Side-chain swaps in an antibody against an ArsR-type protein

How can an antibody grip a surface made largely of charged and polar groups? Any such group it covers loses water and needs a new partner. This site mixes acids, bases and serines across helices, strands and loops, on a helix-turn-helix ArsR-type protein from Actinomycetota, possibly shown as a single domain.

Target sequence: MNATKALVLNKKSEVCAIASSPSVISKSDAIATANLLKAVADPVRIRLISMLVDSPEGELCVCNLVEPLELSQPTVSHHLKILAEAGLVSREKRGTWAWYSLDRERFAQLSKVFN

Starting antibody Fv: VH: QVQLVQSGAEVKKPGSSVKVSCKASGGTFKNYGVSWVRQAPGQGLEWMGWIIIKKGTTNYAQKFQGRVIITADESSNTAYMELNSLKSEDTAVYYCAKSVPDYDYDTGRLFGTNMTIWGQGTMVTVSS VL: DIVLTQTPLSLPVSLGDQASISCRSSQSLLHSNGKTYLHWYLQKPGQSPKLLIYKVSKRYSGVPDRFSGSGSGTDFTLKISRVEAEDLGVYFCSQVYRGSTPTFGAGTKLELK

A model of the two together, with the target as the first chain:
Amino acid sequence: MNATKALVLNKKSEVCAIASSPSVISKSDAIATANLLKAVADPVRIRLISMLVDSPEGELCVCNLVEPLELSQPTVSHHLKILAEAGLVSREKRGTWAWYSLDRERFAQLSKVFN
Amino acid sequence: QVQLVQSGAEVKKPGSSVKVSCKASGGTFKNYGVSWVRQAPGQGLEWMGWIIIKKGTTNYAQKFQGRVIITADESSNTAYMELNSLKSEDTAVYYCAKSVPDYDYDTGRLFGTNMTIWGQGTMVTVSS
Amino acid sequence: DIVLTQTPLSLPVSLGDQASISCRSSQSLLHSNGKTYLHWYLQKPGQSPKLLIYKVSKRYSGVPDRFSGSGSGTDFTLKISRVEAEDLGVYFCSQVYRGSTPTFGAGTKLELK
Repeated sequence: MNATKALVLNKKSEVCAIASSPSVISKSDAIATANLLKAVADPVRIRLISMLVDSPEGELCVCNLVEPLELSQPTVSHHLKILAEAGLVSREKRGTWAWYSLDRERFAQLSKVFN
Repeated sequence: QVQLVQSGAEVKKPGSSVKVSCKASGGTFKNYGVSWVRQAPGQGLEWMGWIIIKKGTTNYAQKFQGRVIITADESSNTAYMELNSLKSEDTAVYYCAKSVPDYDYDTGRLFGTNMTIWGQGTMVTVSS
Repeated sequence: DIVLTQTPLSLPVSLGDQASISCRSSQSLLHSNGKTYLHWYLQKPGQSPKLLIYKVSKRYSGVPDRFSGSGSGTDFTLKISRVEAEDLGVYFCSQVYRGSTPTFGAGTKLELK
């Protein structure tokens, strides 16, 4: 009698895997990781980051970032704002021009997403 | 472009301490560090340590571990190097230099990749 | 510590000569990220060092194209295709390698004959 009832429970448990719990990233960490990935998921933003990574001074003015991309300054500034809101770049106005620098530790989190 | 301006020359007695300042002008220390390098008269360059300004994280050359303290004040854009228990062999020009960090995935730490912009140097003379 | 051995230590030249300076590292400088942080500096009398070449072969901003760097692993070379008076001074190679203290070569003094 108990064997038939146990078999039915086993079928439901096997479908749902309720007897074992996999490890899962916290909801807050998943949200933070997703927001970081969304911030870099654009060809223009990838190119902006690549220029900052390669810069020997670790920073570039917006004029240096605009010229190679052949885009308008308002367009490039929009993308830089998205990166700044994600904490990937820091902005500093120096007279006429804004300067941007990469947060290397924040940037390194991208390569650690699933490791 | 950022410039680094250091404090003036100092004459010290053996056993005392010196604290050299390094102030950024034309920009801030955002997202980079400051390295300290010294050069004794007629000798080469010797790296002493560095600080990542935003994090306050330091790393010192083994030779200076325990005698050097590198600090920073992000709000004033100033880094400091303090060398204690001075000896005549510590007579040198002390330089600060801007260092761009990169992430080392093997150690899980930032490291300074270069020394791009240098301060003018601070002569520290240790004599009795 | 990683030792950088520069040769020669003194390099007398005439203006217009080609100059070549060697830097040999006691171990490979190839970082796991595929980069090599081997740099060249020029220090003129009474001045701070100035960056010339970074990451083996890249010219820093404002450095004339008569300067070139090359090498890999443990052997590196700085070349000046045609020496000018403003090039005189002491040249240092330097290295950064993870987990190690950054070090400098002893310097090569480029001076007039």

All structures and binding outcomes here are computational estimates, and none has been measured. Numbering runs sequentially along each chain. Antibody residues are marked VH or VL, and unmarked residues belong to the target. Each round is compared with the working design, the best so far.

Round 1. What does VH Y32H + VH N114R + VL Y60F do to the starting antibody? Result: it is predicted to bind better and becomes the working design. In CDR-H1, VH Tyr32 has no steady contact, whereas histidine hydrogen-bonds to the backbone of Glu57 and Gly58 and rests against Gly58 and Glu59. VH Arg114 keeps the asparagine's backbone bond to Pro56 and adds Ser55. VL Phe60 gives up a hydrogen bond to Glu57 but still covers it and Pro56. A better grip on this loop's backbone may outweigh the losses, which include the salt bridge from VH Lys98 to Glu57.

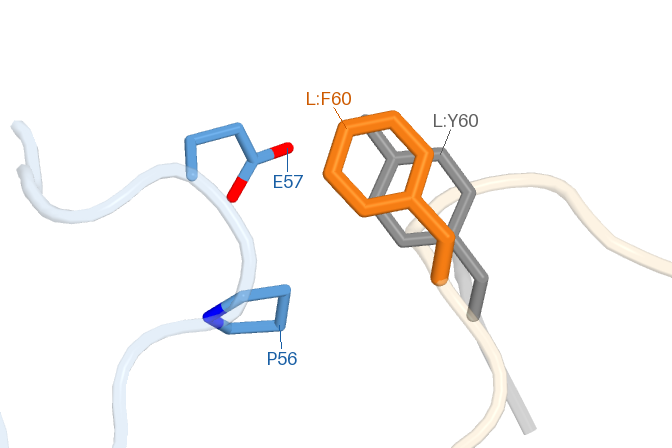
VL Y60F beside Pro56 and Glu57, with the old side chain gray, the new one orange and target residues blue. Each close-up shows one of several predicted models, with close polar atoms joined by dashes; only those that persist from model to model count as bonds in the text.

Round 2. How does VH N31Q + VH Y105F + VH R114V fare? Result: the calculation strongly disfavors it and finds no reliable pose, so explanations are tentative. Glutamine lengthens VH Asn31, which hydrogen-bonds to Ser90 and Ser101. Phenylalanine lacks the hydroxyl that VH Tyr105 offers Ser111, and valine's side chain cannot bond to the loop backbone.

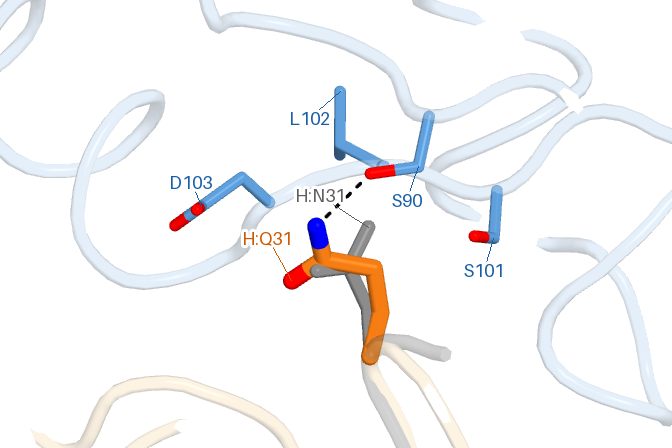
VH N31Q with Ser90, Ser101, Leu102 and Asp103.

Round 3. What follows from VH T28S + VH G108D + VL R98S? Result: the swaps are predicted to boost binding and are kept. VH Asp108 in CDR-H3 forms a salt bridge with Lys112 where glycine has no steady contact, a plausible source of the gain. VH Ser28 retains a hydrogen bond to Glu92 but loses the threonine's backbone bond and close fit. Neither residue at VL 98 makes steady contact.

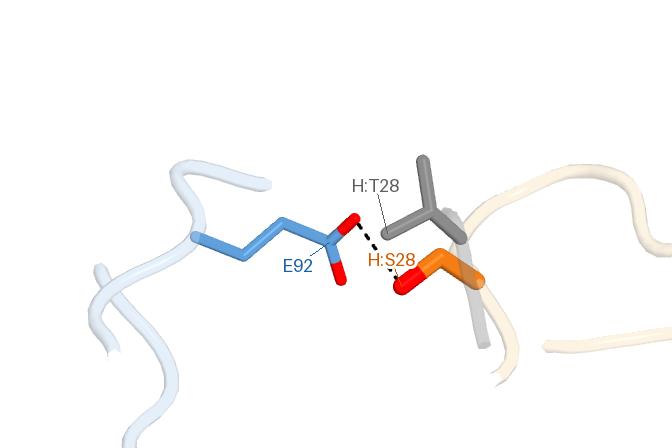
VH T28S next to Glu92.

Round 4. Now consider VH S28K + VH Y103W + VL F60W: what happens? Result: predicted binding is far worse. VH Lys28 lies against Glu92 and bonds through backbone, without forming a salt bridge. VH Trp103 covers Glu105, Ala108 and Lys112 as tyrosine does but loses the hydrogen bond to Lys112, which may matter. VL Trp60 gains no new partner for its bulk.

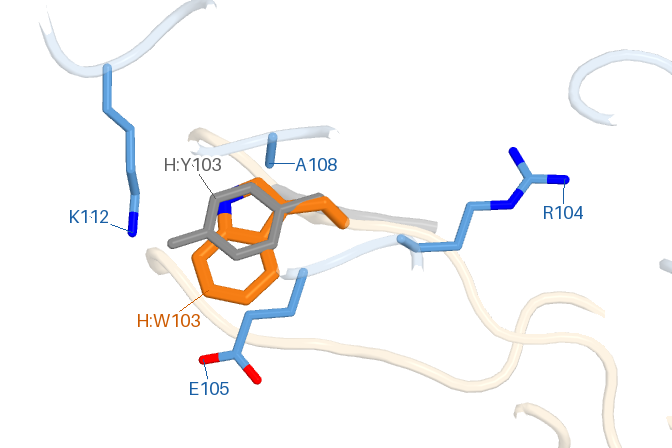
VH Y103W among Arg104, Glu105, Ala108 and Lys112.

Round 5. What is the effect of VH G27K + VH N31L + VL Y54R? Result: it is strongly disfavored by the calculation, with no trustworthy pose. Leucine cannot supply the side-chain hydrogen bonds of VH Asn31. Arginine replaces a framework ring lying against Pro56, and lysine adds charge where VH Gly27 grazes Glu92 and Arg94. Any of these could be responsible.

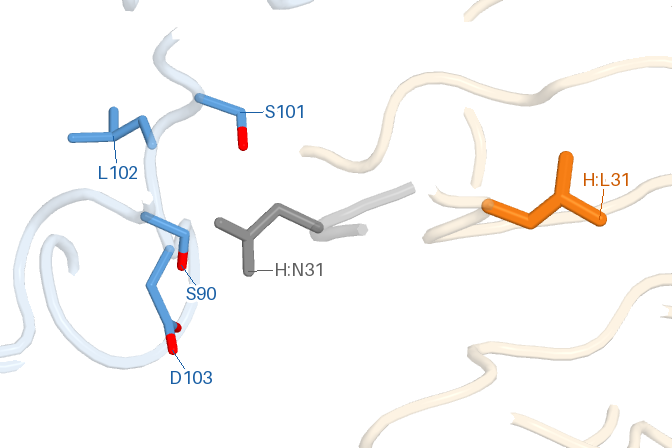
VH N31L, overlaid on the earlier pose, with Ser90, Ser101, Leu102 and Asp103.

Round 6. How does VH G26L + VH L110Y + VL F60L compare? Result: it is predicted to bind much worse. VH 26 still only brushes Arg94, VH 110 still lies against Arg104 and Glu105, and VL 60 still meets Pro56 and Glu57. VH Tyr103 loses touch with Glu105, but the contacts hardly explain so large a drop.

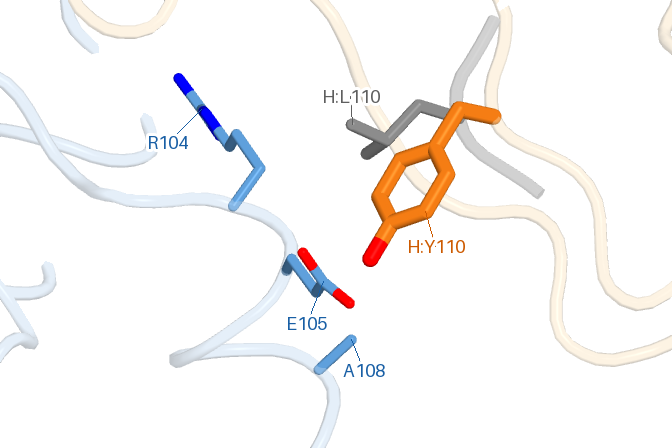
VH L110Y near Arg104, Glu105 and Ala108.

Round 7. What about VH Y103K + VH Y105H + VL S61T? Result: the set is predicted to diminish binding sharply, and its pose is uncertain. It replaces the tyrosines covering the helix at Ala108, and lysine could put like charge beside Lys112. Threonine keeps a hydroxyl but adds a methyl where VL Ser61 hydrogen-bonds to Glu57.

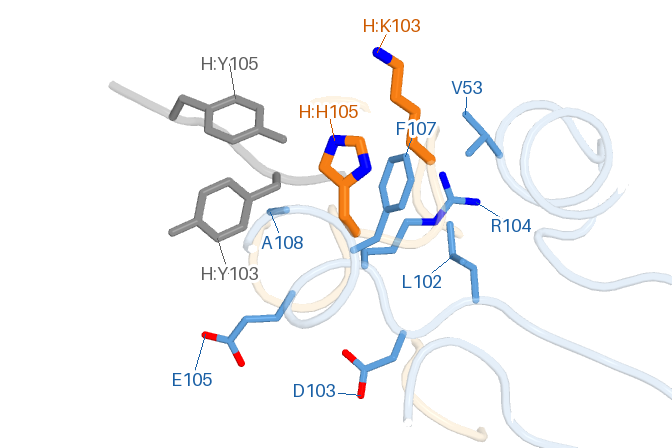
VH Y105H + VH Y103K, overlaid on the earlier pose, with residues including Arg104, Glu105, Phe107 and Ala108.

Round 8. Where does VH K98A + VH Y103W + VH R114K lead? Result: the calculation strongly disfavors it and cannot place it confidently. Alanine removes the salt bridge from VH Lys98 to Glu59, along with a like-charge approach to Arg94. Tryptophan again removes the hydroxyl at VH 103. Lysine keeps the charge of VH Arg114 but may not reproduce its bonds to the Ser55 and Pro56 backbone.

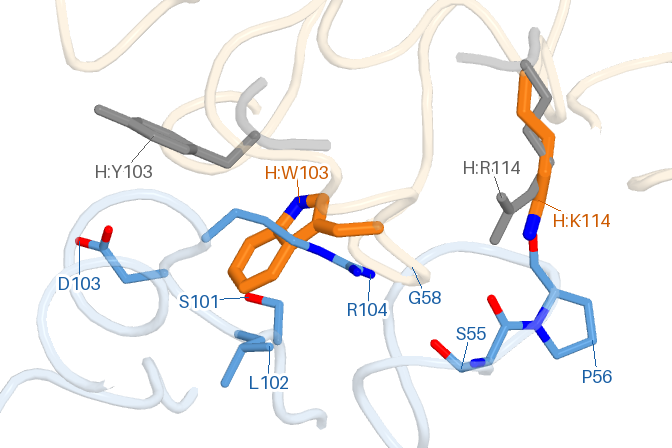
VH Y103W + VH R114K, overlaid on the earlier pose, with residues including Ser55, Pro56, Gly58 and Arg104.

Round 9. What does VH H32Y + VH Y103N + VH D108S do? Result: it is predicted to bind far worse. The restored VH Tyr32 trades the Glu57 backbone bond for bonds to Gly58 and Glu59. VH Asn103 reaches only Ala108, and VH Ser108 merely skims Lys112. Leaving that lysine without its hydrogen bond or salt bridge is a likely cost, though VH Asn31 also loosens its hold on Ser101.

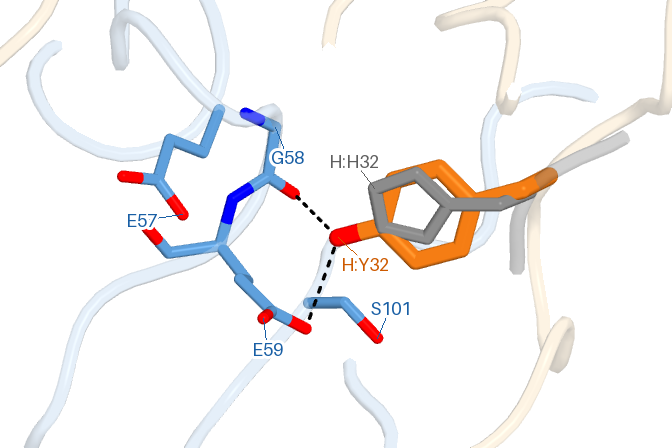
VH H32Y with Glu57, Gly58, Glu59 and Ser101.

Round 10. How is VH Y103F + VH L110M + VH R114P judged? Result: it is heavily disfavored by the calculation, and no dependable pose emerges. Phenylalanine keeps the ring but cannot hydrogen-bond to Lys112. Methionine is more flexible than the leucine against Arg104 and Glu105. Proline cannot donate the arginine's hydrogen bonds and may also distort CDR-H3.

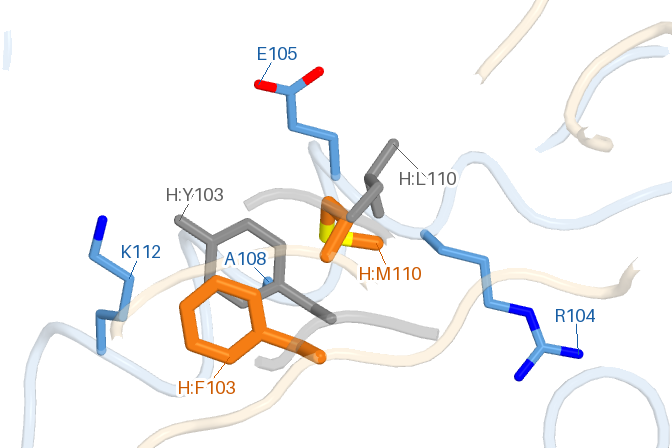
VH Y103F + VH L110M with Arg104, Glu105, Ala108 and Lys112.

Round 11. What comes of VH G27F + VH Y103T + VH Y105N? Result: predicted binding falls steeply, with no credible pose. Threonine and asparagine can hydrogen-bond, but probably lack the tyrosines' reach and broad contact with the helix. Phenylalanine also adds bulk near Glu92 and Arg94.

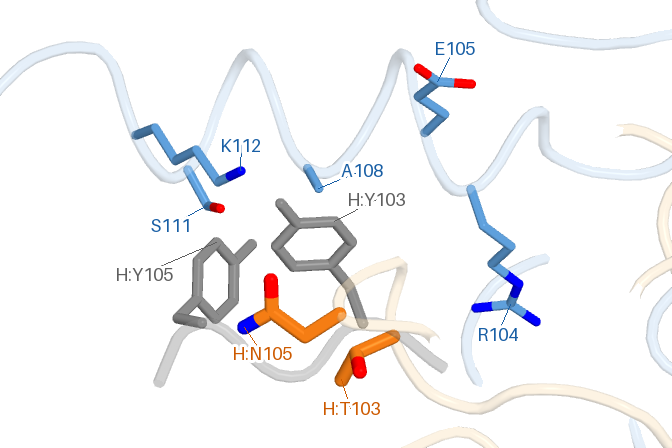
VH Y103T + VH Y105N with Arg104, Glu105, Ala108, Ser111 and Lys112.

Round 12. And VH Y103D + VL Y54H + VL S61I? Result: the variant is predicted to bind much worse, and its placement is unresolved. Aspartate might attract Lys112, but it is short and could repel Glu105. Histidine offers Pro56 a smaller ring, and isoleucine cannot make the serine's hydrogen bond to Glu57.

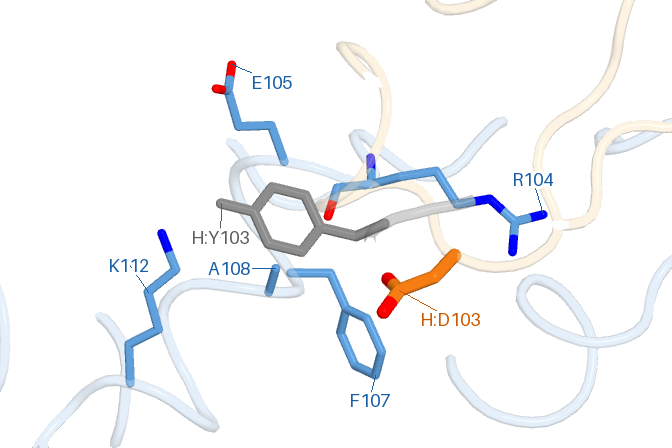
VH Y103D, overlaid on the earlier pose, with Arg104, Glu105, Phe107, Ala108 and Lys112.

Round 13. What changes with VH P101T + VH G112A + VH T113I? Result: this set is favored by the calculation and enters the working design. VH Thr101 keeps the proline's backbone hydrogen bond to Arg104, and neither VH 112 nor VH 113 makes steady contact before or after. The contacts do not explain the gain, which might come from the shape or stiffness of CDR-H3.

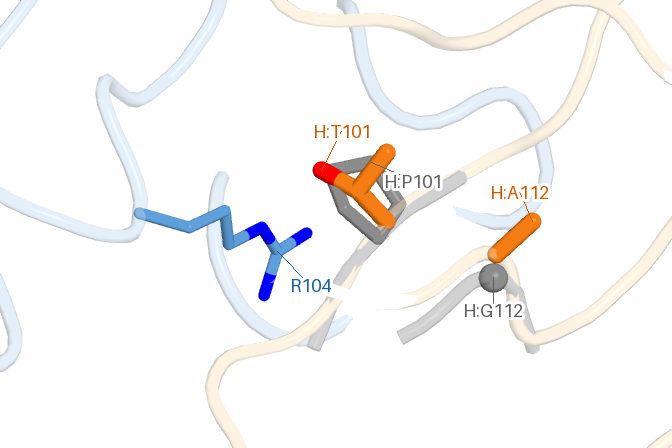
VH P101T + VH G112A, shown with Arg104.

Round 14. How does VH H32R + VH S99A + VL V96A perform? Result: these swaps are predicted to diminish binding greatly. VH Arg32 forms salt bridges with Glu59 and Glu92, but loses the histidine's Glu57 backbone bond and close fit on the loop, and approaches the like-charged Arg94. The other swapped positions have no steady contact. Even with new bridges elsewhere, to Arg104 and Asp54, charge pairing apparently fails to compensate.

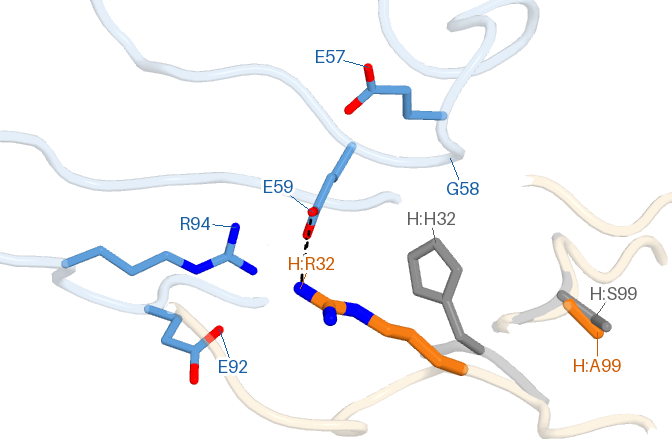
VH H32R with Glu57, Gly58, Glu59, Glu92 and Arg94.

Round 15. What results from VH T101I + VH Y105E + VH R114F? Result: it is predicted to bind worse, so the working design stands. VH Ile101 keeps the backbone bond and adds side-chain contact with Arg104. However, VH Glu105 only grazes Ser111, giving up the tyrosine's hydrogen bond and helix coverage, while VH Phe114 loses the backbone bonds and scarcely meets Pro56. These losses probably dominate.

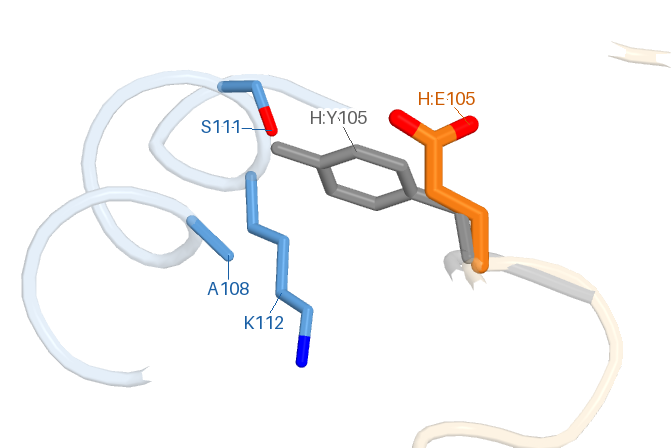
VH Y105E with Ala108, Ser111 and Lys112.

The best design combines the swaps from rounds 1, 3 and 13. It is predicted to bind far better than the start, with a confidently modelled interface.

Final antibody Fv: VH: QVQLVQSGAEVKKPGSSVKVSCKASGGSFKNHGVSWVRQAPGQGLEWMGWIIIKKGTTNYAQKFQGRVIITADESSNTAYMELNSLKSEDTAVYYCAKSVTDYDYDTDRLFAIRMTIWGQGTMVTVSS VL: DIVLTQTPLSLPVSLGDQASISCRSSQSLLHSNGKTYLHWYLQKPGQSPKLLIYKVSKRFSGVPDRFSGSGSGTDFTLKISRVEAEDLGVYFCSQVYSGSTPTFGAGTKLELK

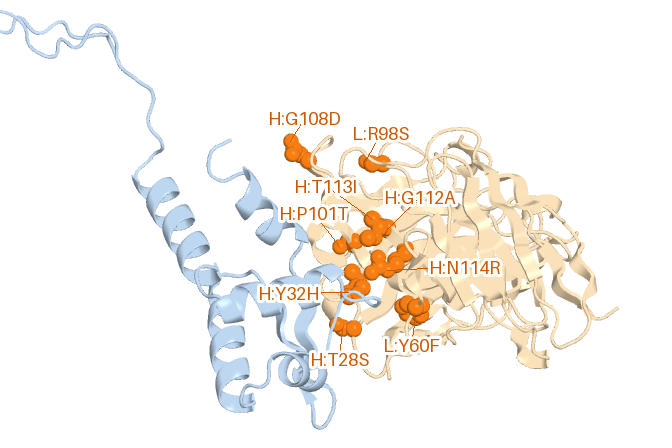
The final complex, with the target pale blue, the antibody pale orange and side chains that differ from the start as orange spheres.

What does this target want? Since swaps always come in groups, each preference is an inference. Along the loop from Ser55 to Glu59, the predictions favor backbone hydrogen bonds from VH His32 and VH Arg114, rings at VL 54 and VL 60 against Pro56, VL Ser61 at Glu57, and VH Lys98 at Glu59. On the strands, they favor short polar side chains: VH Asn31 for Ser90 and Ser101, and VH Ser28 for Glu92.

At the helix, they favor tyrosines at VH 103 and VH 105, covering Ala108 and bonding to Lys112 and Ser111, with VH Leu110 alongside and VH Asp108 pairing with Lys112. VH Lys54 and VH Lys55, never varied, meet Asp103 and Glu105.

The predictions discourage replacing either tyrosine or VH Asn31, placing nonpolar residues at VH 114, and trading a close fit for extra salt bridges.